User: The target is a methyl-accepting chemotaxis protein from Desulfosporosinus, and the binder is an 80-residue minibinder. Every structure and every binding effect discussed here is a computed prediction, not a laboratory measurement.

Target sequence: MKKFEAYQIIASEIQKFFNEDVAVTLFDTEKIVAYYPGKTIDTKAKIGSPPTPGSNVLEALTSEKRVVRRVSKELFGVPFVGIALPIFDDSKLAGCLAIACSLELYDSLLETGQEILDAVVTISSSAQNLSSATEELAATIRNMNDETKQVNLEMQKTNELTQEIKKISKQSNILGINAAIEASRAGEQGRGFAIVSEEVRKLATDTDASTHAIESNVKEVQSSVGLLIEAIKQLTEATEGHANDVTEIANTLVRIESMAKRLLELGQN

Starting binder sequence: SLRKMEVILEILKTIVRMIQEITENDPKIYENPEFAKQLLKVAKEARKYLKGDDDEEIEIGLLKMVKKLQEVFERLVAEQ

In silico complex, binder last:
């Protein structure tokens, strides 16, 4: 059996030996005798057509040597790596087997690798902004703690003042009663002072009522401060978590960048 | 209104001190109509200040009334 006839028999099965997409074309010395397009590579070869001028097949038939080269999409509408292997029977040129190998995988690796690198740049910028915002939150939390401590100190001072006022209000009330008694003993001469004594006692009573209102307000403020302290604790924990997340993002980006560079290397092959 | 309560506290302390001194040392001052008039003004204006909104002009006016009351008291004590 002549080699060319053997290639005619197996030509339809040659694609099965390749993991990547290929197109297979068999030429005799003058024309295409078999064509099996790939899934993504279709040179639109027609049986009976001569080798395309400028093709690697024509070069292989002319030189009688194996030709391997990249073929631009301008020649056949799709880019590929072309292998043109001349076939000899009895040391005479009998034809050429042409295999077009898809570049789609390599181009996809380059595109994906570059898109990942662009994403790394964007995420790195966002992580830096998050880091800065986390530092600002930490400073704000420290200021909130200081303000909370000051509010507690002011509430303690208010309680102390309130207790002092309660004492003097009781004293004023007792003295108002005693003054009213002394005014009563003075008869008509003391009627003006009796009126004054009652007004002082009313001042003491009104002042005592106001201290009860202040005590209620202090209790409300102390309750609100307690809720604020719990919120500060939760914010502190979240802020520490964010700082740790930024570090983890930075480490992950280093690994992703390395993977993207490996994709670019594979695609340049 | 912490400031308001501080002012009221000082007024009450002042009134308490004057009444205690009168009771112990100078009981005739109870019968003096000028003292009674000034004390009544202070007590009434202090109650008004306590019930109203915080107002610096009202506070200043009230403190001036207290000062006048103290001046009347000191004069009456000196006349003993």
């Amino acid at each position: 059996m002549k080699k060319f006839e053997a290639y005619q028999i197996i030509a339809s099965e040659i694609q099965k030996f390749f993991n990547e997409d290929v197109a297979v074309t068999l030429f005799d010395t003058e024309k295409i005798v078999a064509y099996y397009p790939g899934k993504t590579i279709d040179t639109k070869a027609k049986i009976g057509s001569p080798p395309t001028p400028g093709s690697n097949v024509l070069e292989a038939l002319t030189s009688e040597k194996r030709v391997v080269r990249r073929v631009s999409k301008e020649l056949f509408g799709v880019p590929f790596v072309g292998i043109a292997l001349p076939i000899f029977d009895d040391s005479k040129l009998a034809g050429c087997l042409a295999i077009a190998c898809s570049l789609e995988l390599y181009d996809s690796l380059l595109e994906t690798g570059q898109e990942i690198l662009d994403a790394v740049v964007t995420i790195s910028s966002s992580a830096q902004n998050l880091s800065s915002a986390t530092e600002e939150l930490a400073a704000t939390i420290r200021n909130m703690n200081d303000e909370t401590k000051q509010v507690n100190l002011e509430m303690q001072k208010t309680n102390e003042l309130t207790q002092e006022i309660k004492k003097i209000s009781k004293q004023s009330n007792i003295l108002g009663i005693n003054a009213a008694i002394e005014a009563s003993r003075a008869g008509e001469q003391g009627r003006g002072f009796a009126i004054v004594s009652e007004e002082v006692r009313k001042l003491a009573t009104d002042t005592d009522a106001s201290t009860h209102a202040i005590e209620s307000n202090v209790k409300e403020v102390q309750s609100s401060v307690g809720l604020l302290i719990e919120a500060i604790k939760q914010l502190t924990e979240a802020t520490e978590g964010h700082a740790n997340d930024v570090t983890e993002i930075a480490n992950t980006l280093v690994r992703i960048e390395s993977m993207a560079k490996r994709l670019l290397e594979l695609g340049q092959n | 209104s912490l400031r308001k309560m501080e002012v009221i506290l000082e007024i009450l302390k002042t009134i308490v001190r004057m009444i205690q001194e009168i009771t112990e040392n100078d009981p005739k001052i109870y019968e003096n109509p000028e003292f009674a008039k000034q004390l009544l003004k202070v007590a009434k204006e202090a109650r008004k200040y306590l019930k109203g909104d915080d107002d610096e002009e009202i506070e200043i006016g009230l403190l001036k009334m207290v000062k006048k009351l103290q001046e009347v008291f000191e004069r009456l004590v000196a006349e003993q």

The first mutant swaps I to L at position 19 of the binder, in helix 1, where I19 rests against the target's L175. Will this swap let the binder engage the target more strongly?

Reply: Yes, more strongly, by a plain margin in the predictions, so L19 is carried forward into the running best. L19 keeps the contact with L175 and adds one with the target's F193. Nearby, Y30 now meets A179, E31 meets A186 and A36 meets F193, while V16 lets go of I168. The likely reason is that leucine, the same size as isoleucine but differently branched, can touch both greasy residues at once.

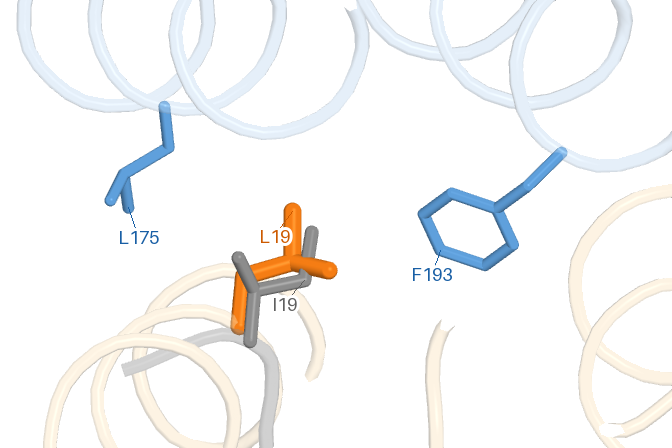
I to L at position 19, with the old side chain in gray, the new one in orange and the target's L175 and F193 in blue. The close-ups each come from a single predicted structure, whose polar contacts are dashed; a bond that most other predictions lack is treated as absent in the text.

User: Next, Y to W at position 30, in helix 2. In the running best, Y30 touches A179, E182 and F193 of the target. Classify the effect on interface affinity: enhancing, neutral, or detrimental?

Reply: Detrimental, and by a large predicted margin; Y30 stays. With W30 the modelling no longer settles on a trustworthy bound arrangement, so there are no new contacts to read. Tryptophan is also aromatic, so aromaticity alone doesn't seem to be enough here. Its greater bulk may be what this spot can't accept, though that is an inference.

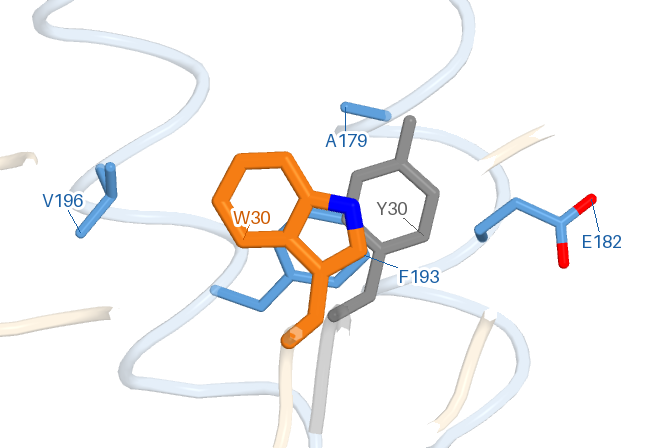
Y to W at position 30, shown with the target's A179, E182, F193 and V196.

User: Now L to V at position 40, in helix 3, where L40 lies against V196 and E199 of the target. Rate it as positive, negative, or null for affinity.

Reply: Negative, most likely: the predicted loss is plain but not drastic, and L40 is kept. V40 still touches E199 but no longer V196. Valine is shorter, which probably explains the missing greasy contact. Other residues resettle too: M5 gives up S210 for L161, V16 trades Q171 and L175 for I168, and L19 picks up V200.

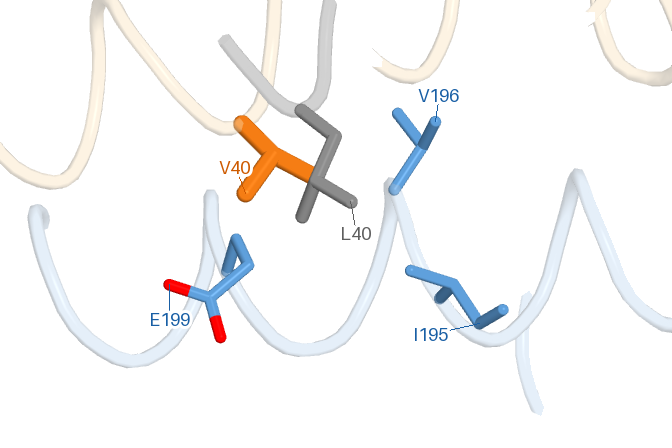
L to V at position 40, shown with the target's I195, V196 and E199.

User: The next mutant makes two swaps together: K to N at position 13 and Y to G at position 30. K13, in helix 1, forms a salt bridge with the target's E164 and also touches I168. Y30 still meets A179, E182 and F193. Would you keep this variant or drop it?

Reply: Drop it; predicted binding suffers badly, and the running best is unchanged. No dependable bound pose comes out of the modelling. Asparagine carries no charge to pair with E164, and glycine has no side chain to cover F193, so either swap could plausibly hurt. Because they were made together, the damage can't be divided between them.

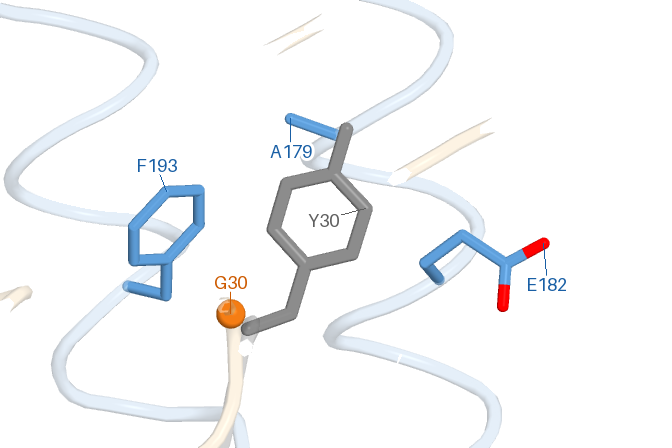
Y to G at position 30, laid onto the earlier design's pose beside the target's A179, E182 and F193.

User: Another pair: L to R at position 9 and E to S at position 31. L9, in helix 1, sits among L161, E164, I165 and I168 of the target, and E31, in helix 2, touches A186. Describe the binding consequence.

Reply: Decline. The predicted drop is large, and both original residues stay. Again the model gives no reliable placement of the binder. A likely contributor is the charge that R9 would bring to a patch made mostly of greasy side chains. The smaller, uncharged S31 may matter as well, and this mutant can't separate the two.

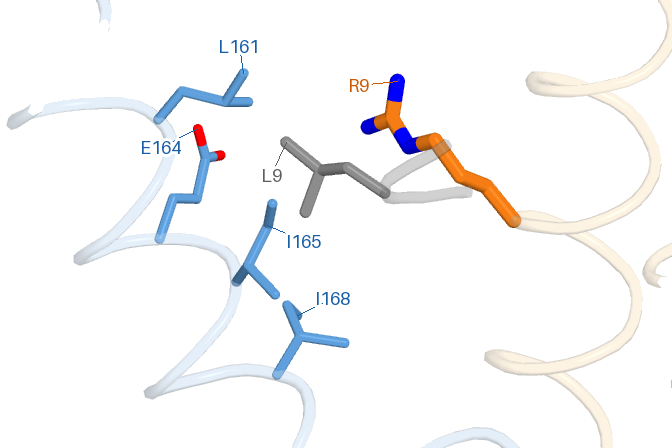
L to R at position 9, laid onto the earlier design's pose beside the target's L161, E164, I165 and I168.

User: What about K to L at position 51, in helix 3? K51 forms a salt bridge with the target's D206. Will this swap let the binder engage the target more strongly?

Reply: No, about as strongly, as far as the predictions can tell. The swap isn't carried forward. L51 still touches D206 but can't form a salt bridge with it, and A36 loses its contact with F193. One plausible reading is that D206 can spare this partner because the binder's R47 pairs with it too.

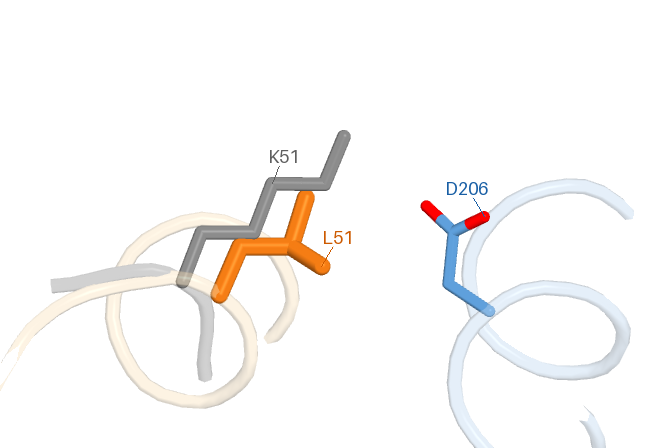
K to L at position 51, shown with the target's D206.

User: Now two swaps in helix 1: V to I at position 16 and L to I at position 19. V16 touches Q171, S172 and L175 of the target, and L19 touches L175 and F193. Classify the effect on interface affinity: enhancing, neutral, or detrimental?

Reply: Detrimental, by a plain predicted margin, so V16 and L19 stay in the running best. I16 meets I168 and L175 but not Q171 or S172, and I19 keeps only L175. The contacts of Y30 with A179, E31 with A186 and A36 with F193 disappear as well. Losing the reach to F193 fits the earlier gain from L19, but the change at position 16 may share the blame.

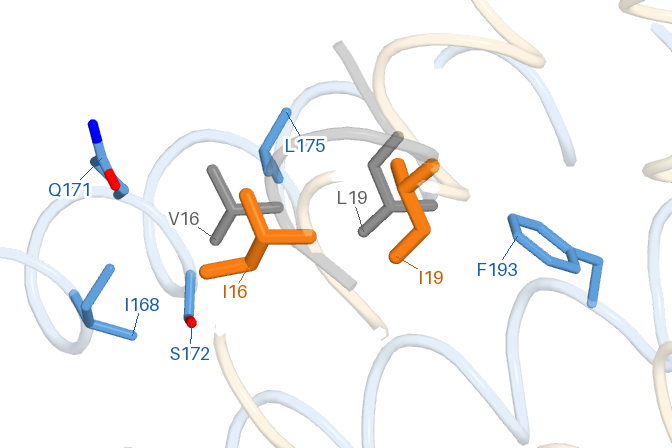
V to I at position 16 and L to I at position 19, shown with the target's I168, Q171, S172, L175 and F193.

User: Next is R to Q at position 47, in helix 3. R47 forms salt bridges with E199 and D206 of the target and lies against E199, K202 and L203, with its positive charge close to that of K202. Rate it as positive, negative, or null for affinity.

Reply: Negative, most likely, and strongly so in the predictions; R47 stays. The modelled complex loses its definition, so Q47 has no contacts worth quoting. Glutamine is polar but uncharged, so it can't replace the salt bridges to the two acids. That loss probably outweighs any relief from removing a positive charge near K202.

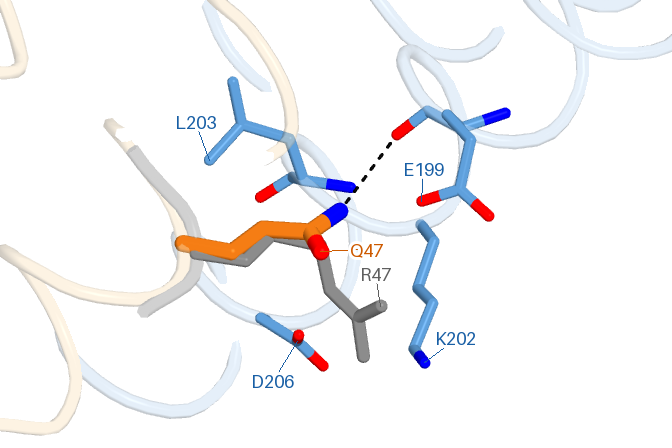
R to Q at position 47, shown with the target's E199, K202, L203 and D206.

User: Then L to Y at position 39, in helix 3, where L39 touches F193, V196 and V200 of the target. Would you keep this variant or drop it?

Reply: Drop it; predicted binding suffers, plainly though not drastically. L39 remains in the running best. Y39 still lies against V196 and V200 and gains E199, but it gives up F193, and M5 loses S210 at some distance from the swap. Tyrosine is larger and carries a polar hydroxyl, so it is probably a poorer match for this greasy pocket than leucine.

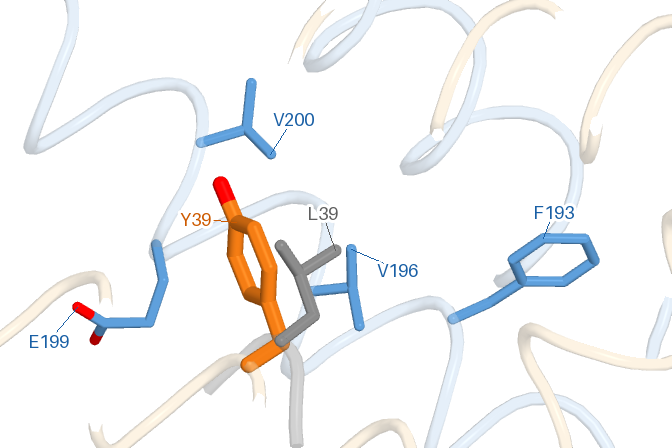
L to Y at position 39, shown with the target's F193, V196, E199 and V200.

User: Two more swaps in helix 1: E to R at position 6 and V to N at position 16. E6 touches the target's L161, and V16 touches Q171, S172 and L175. Describe the binding consequence.

Reply: Improvement. The predicted gain is large, and R6 and N16 both join L19 in the running best. N16 keeps all three of V16's contacts and adds hydrogen bonds to S172 and to the backbone of I168. R6 still touches L161, with no new partner. L12 loses I168 and Q20 loses L175. The new hydrogen bonds suggest that a polar side chain suits position 16, but the two swaps came together, so R6 may have contributed.

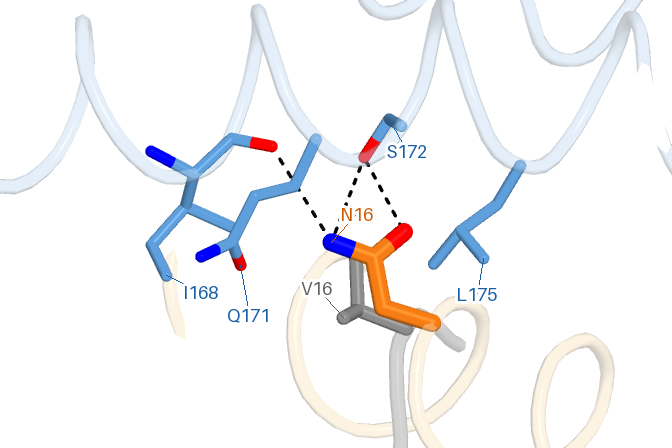
V to N at position 16, shown with the target's I168, Q171, S172 and L175.

User: Back to position 47, now R to W. In this running best, R47 has salt bridges with E199 and D206, touches K202 and L203, and still sits close to K202's like charge. Will this swap let the binder engage the target more strongly?

Reply: No, less strongly, and the predicted loss is large. R47 is retained. The model can't place this mutant with confidence, so W47's contacts are unknown. Tryptophan offers a broad greasy surface but no positive charge, which again leaves E199 and D206 without their salt bridges to this position. That is the likeliest reason, and it agrees with the result for Q47.

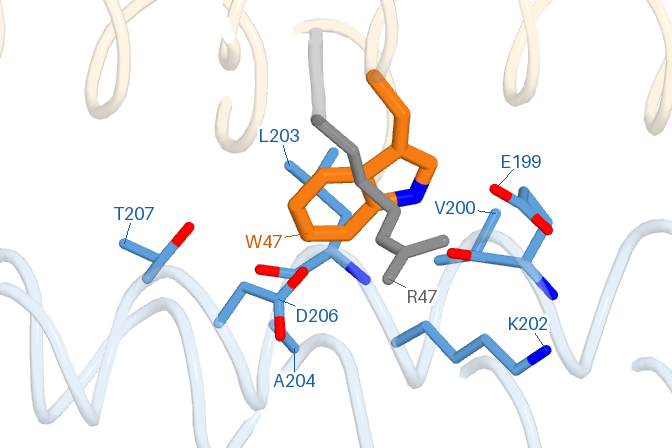
R to W at position 47, laid onto the earlier design's pose beside the target's E199, V200, K202, L203, A204, D206 and T207.

User: A smaller change: T to S at position 23, in helix 1. T23 makes only slight contact with N178, A179 and E182 of the target. Classify the effect on interface affinity: enhancing, neutral, or detrimental?

Reply: Neutral, according to the predictions, and T23 stays. S23 grazes E182 alone. Serine keeps the hydroxyl and drops only a methyl group, and the original residue sat at the margin of the interface, so there was probably little to lose.

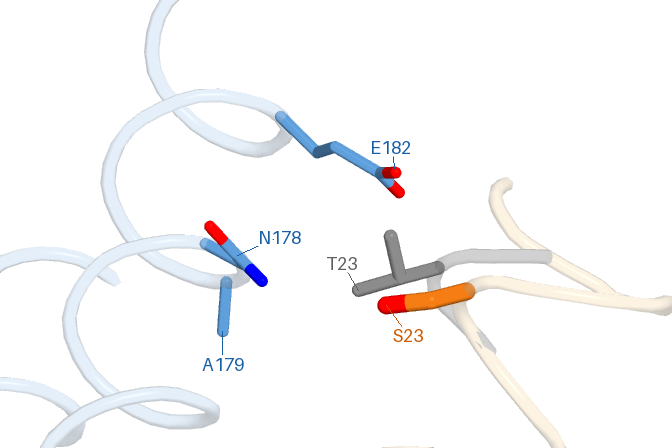
T to S at position 23, shown with the target's N178, A179 and E182.

User: Now L to T at position 12 together with R to Q at position 47. L12, in helix 1, touches L203 and T207 of the target, and R47 has the salt bridges and contacts already described. Rate the pair as positive, negative, or null for affinity.

Reply: Negative, most likely, with a large predicted loss; neither swap is kept. This time there is a pose to read, though the binder has shifted in it. T12 touches I168 instead of L203 and T207. Q47 lies against K202 and L203 and hydrogen-bonds to the backbone of E199, but both salt bridges are gone. I8 loses T207 and A43 loses V200. The missing charge at position 47 is a likely factor, since Q47 also did badly alone, but the share due to T12 is unknown.

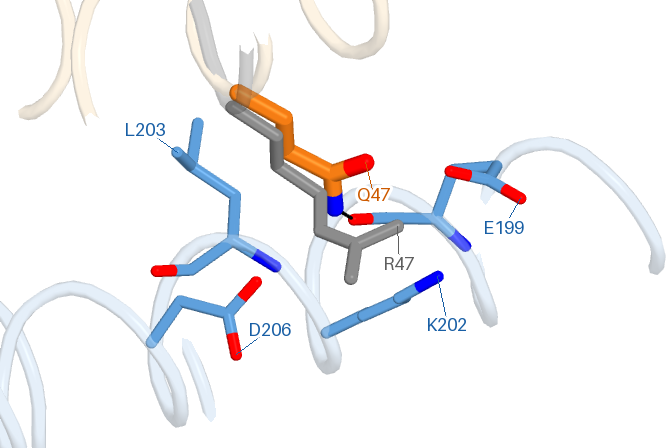
R to Q at position 47, from the mutant that also carries T12, shown with the target's E199, K202, L203 and D206.

User: Two conservative swaps in helix 1: K to R at position 13 and I to V at position 15. K13 pairs with E164 and touches I168, while I15 touches V200. Would you keep this variant or drop it?

Reply: Either way; predicted binding doesn't shift, and the running best stands as it was. R13 keeps the salt bridge with E164 and the contact with I168, V15 still meets V200, and L12 gains I168. The likely reason is that charge is preserved at one position and greasy character at the other.

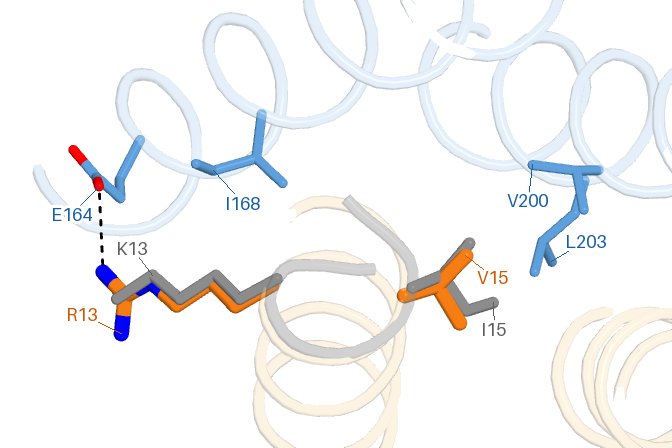
K to R at position 13 and I to V at position 15, shown with the target's E164, I168, V200 and L203.

User: L to V at position 40 again, but on the current running best. L40 touches V196 and E199, as before. Describe the binding consequence.

Reply: None, by the prediction, so L40 stays. V40 now meets I195 and V196 rather than V196 and E199. L39 loses F193 and V200, and A43 loses V200. The same swap looked plainly harmful before R6 and N16 were present. Here V40 keeps its greasy contact with V196, which may be why it is tolerated, but the contacts lost around it leave that explanation incomplete.

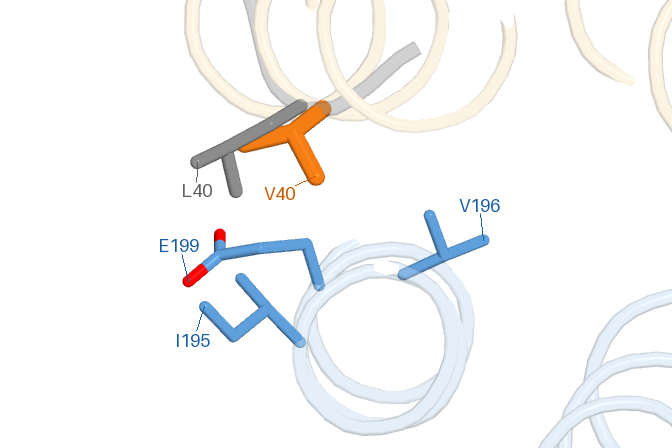
L to V at position 40 on the later running best, shown with the target's I195, V196 and E199.

User: And L to W at position 9? L9 touches E164, I165 and I168 in the running best. Will this swap let the binder engage the target more strongly?

Reply: No, about as strongly, on the computed evidence, and L9 is kept. W9 holds all three contacts and adds L161, while L12 gains I168 and Q20 gains L175. Against that, K13 loses both its salt bridge with E164 and its contact with I168. The extra greasy contact and the lost charge pairing may roughly cancel.

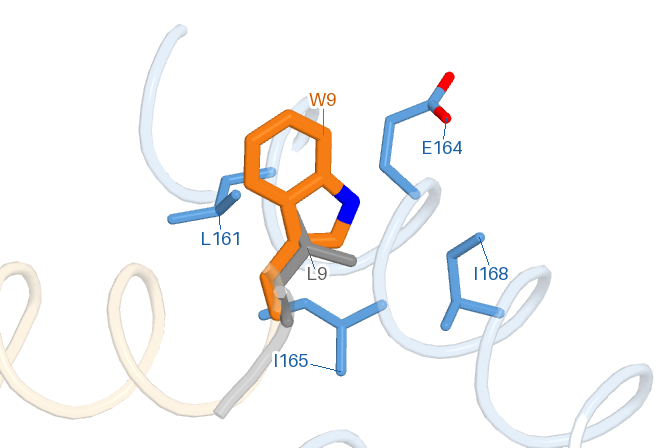
L to W at position 9, shown with the target's L161, E164, I165 and I168.

User: Which design is the overall best, and how does it differ from the start?

Reply: It is the mutant that brought in R6 and N16 on top of L19. Those three swaps are its only differences from the starting design, and it is predicted to bind far more strongly.

Final binder sequence: SLRKMRVILEILKTINRMLQEITENDPKIYENPEFAKQLLKVAKEARKYLKGDDDEEIEIGLLKMVKKLQEVFERLVAEQ

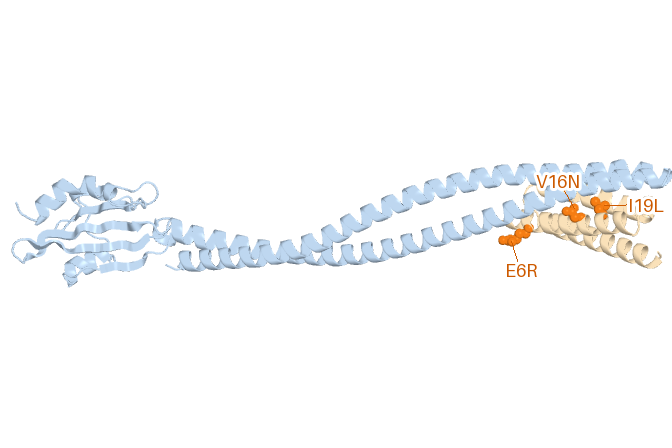
The whole final complex, with the target in pale blue, the binder in pale orange and the side chains at positions 6, 16 and 19 as orange spheres.

User: So what does this target want from a binder?

Reply: The predictions favor a mostly greasy interface with charges and hydrogen bonds at particular points. In helix 1, position 9 faces L161, E164, I165 and I168 and accepts leucine or tryptophan; arginine there is suspect, though it was tried only alongside S31. Position 19 favors leucine, which reaches both L175 and F193. Position 16 appears to favor asparagine, which can hydrogen-bond to S172 and the backbone of I168, but its credit is shared with R6. At position 13, a positive charge suits E164, and lysine and arginine look interchangeable.

In helix 2, keep tyrosine at position 30, against A179, E182, A183 and F193. Tryptophan there is predicted to be very costly, and glycine appeared only in a failing pair.

In helix 3, position 47 gives the clearest warning: keep arginine, which pairs with E199 and D206. Every mutant without it is predicted to be far weaker, whether the replacement is polar or aromatic. Position 39 favors leucine over tyrosine against F193, V196 and V200. Position 40 wants a greasy side chain; leucine is the safer choice, since valine's cost depends on the rest of the design. Positions 23 and 51 look forgiving, at least to the single swap tried at each.

Above all, avoid giving up the charge at position 47 or the tyrosine at position 30 in exchange for bulk.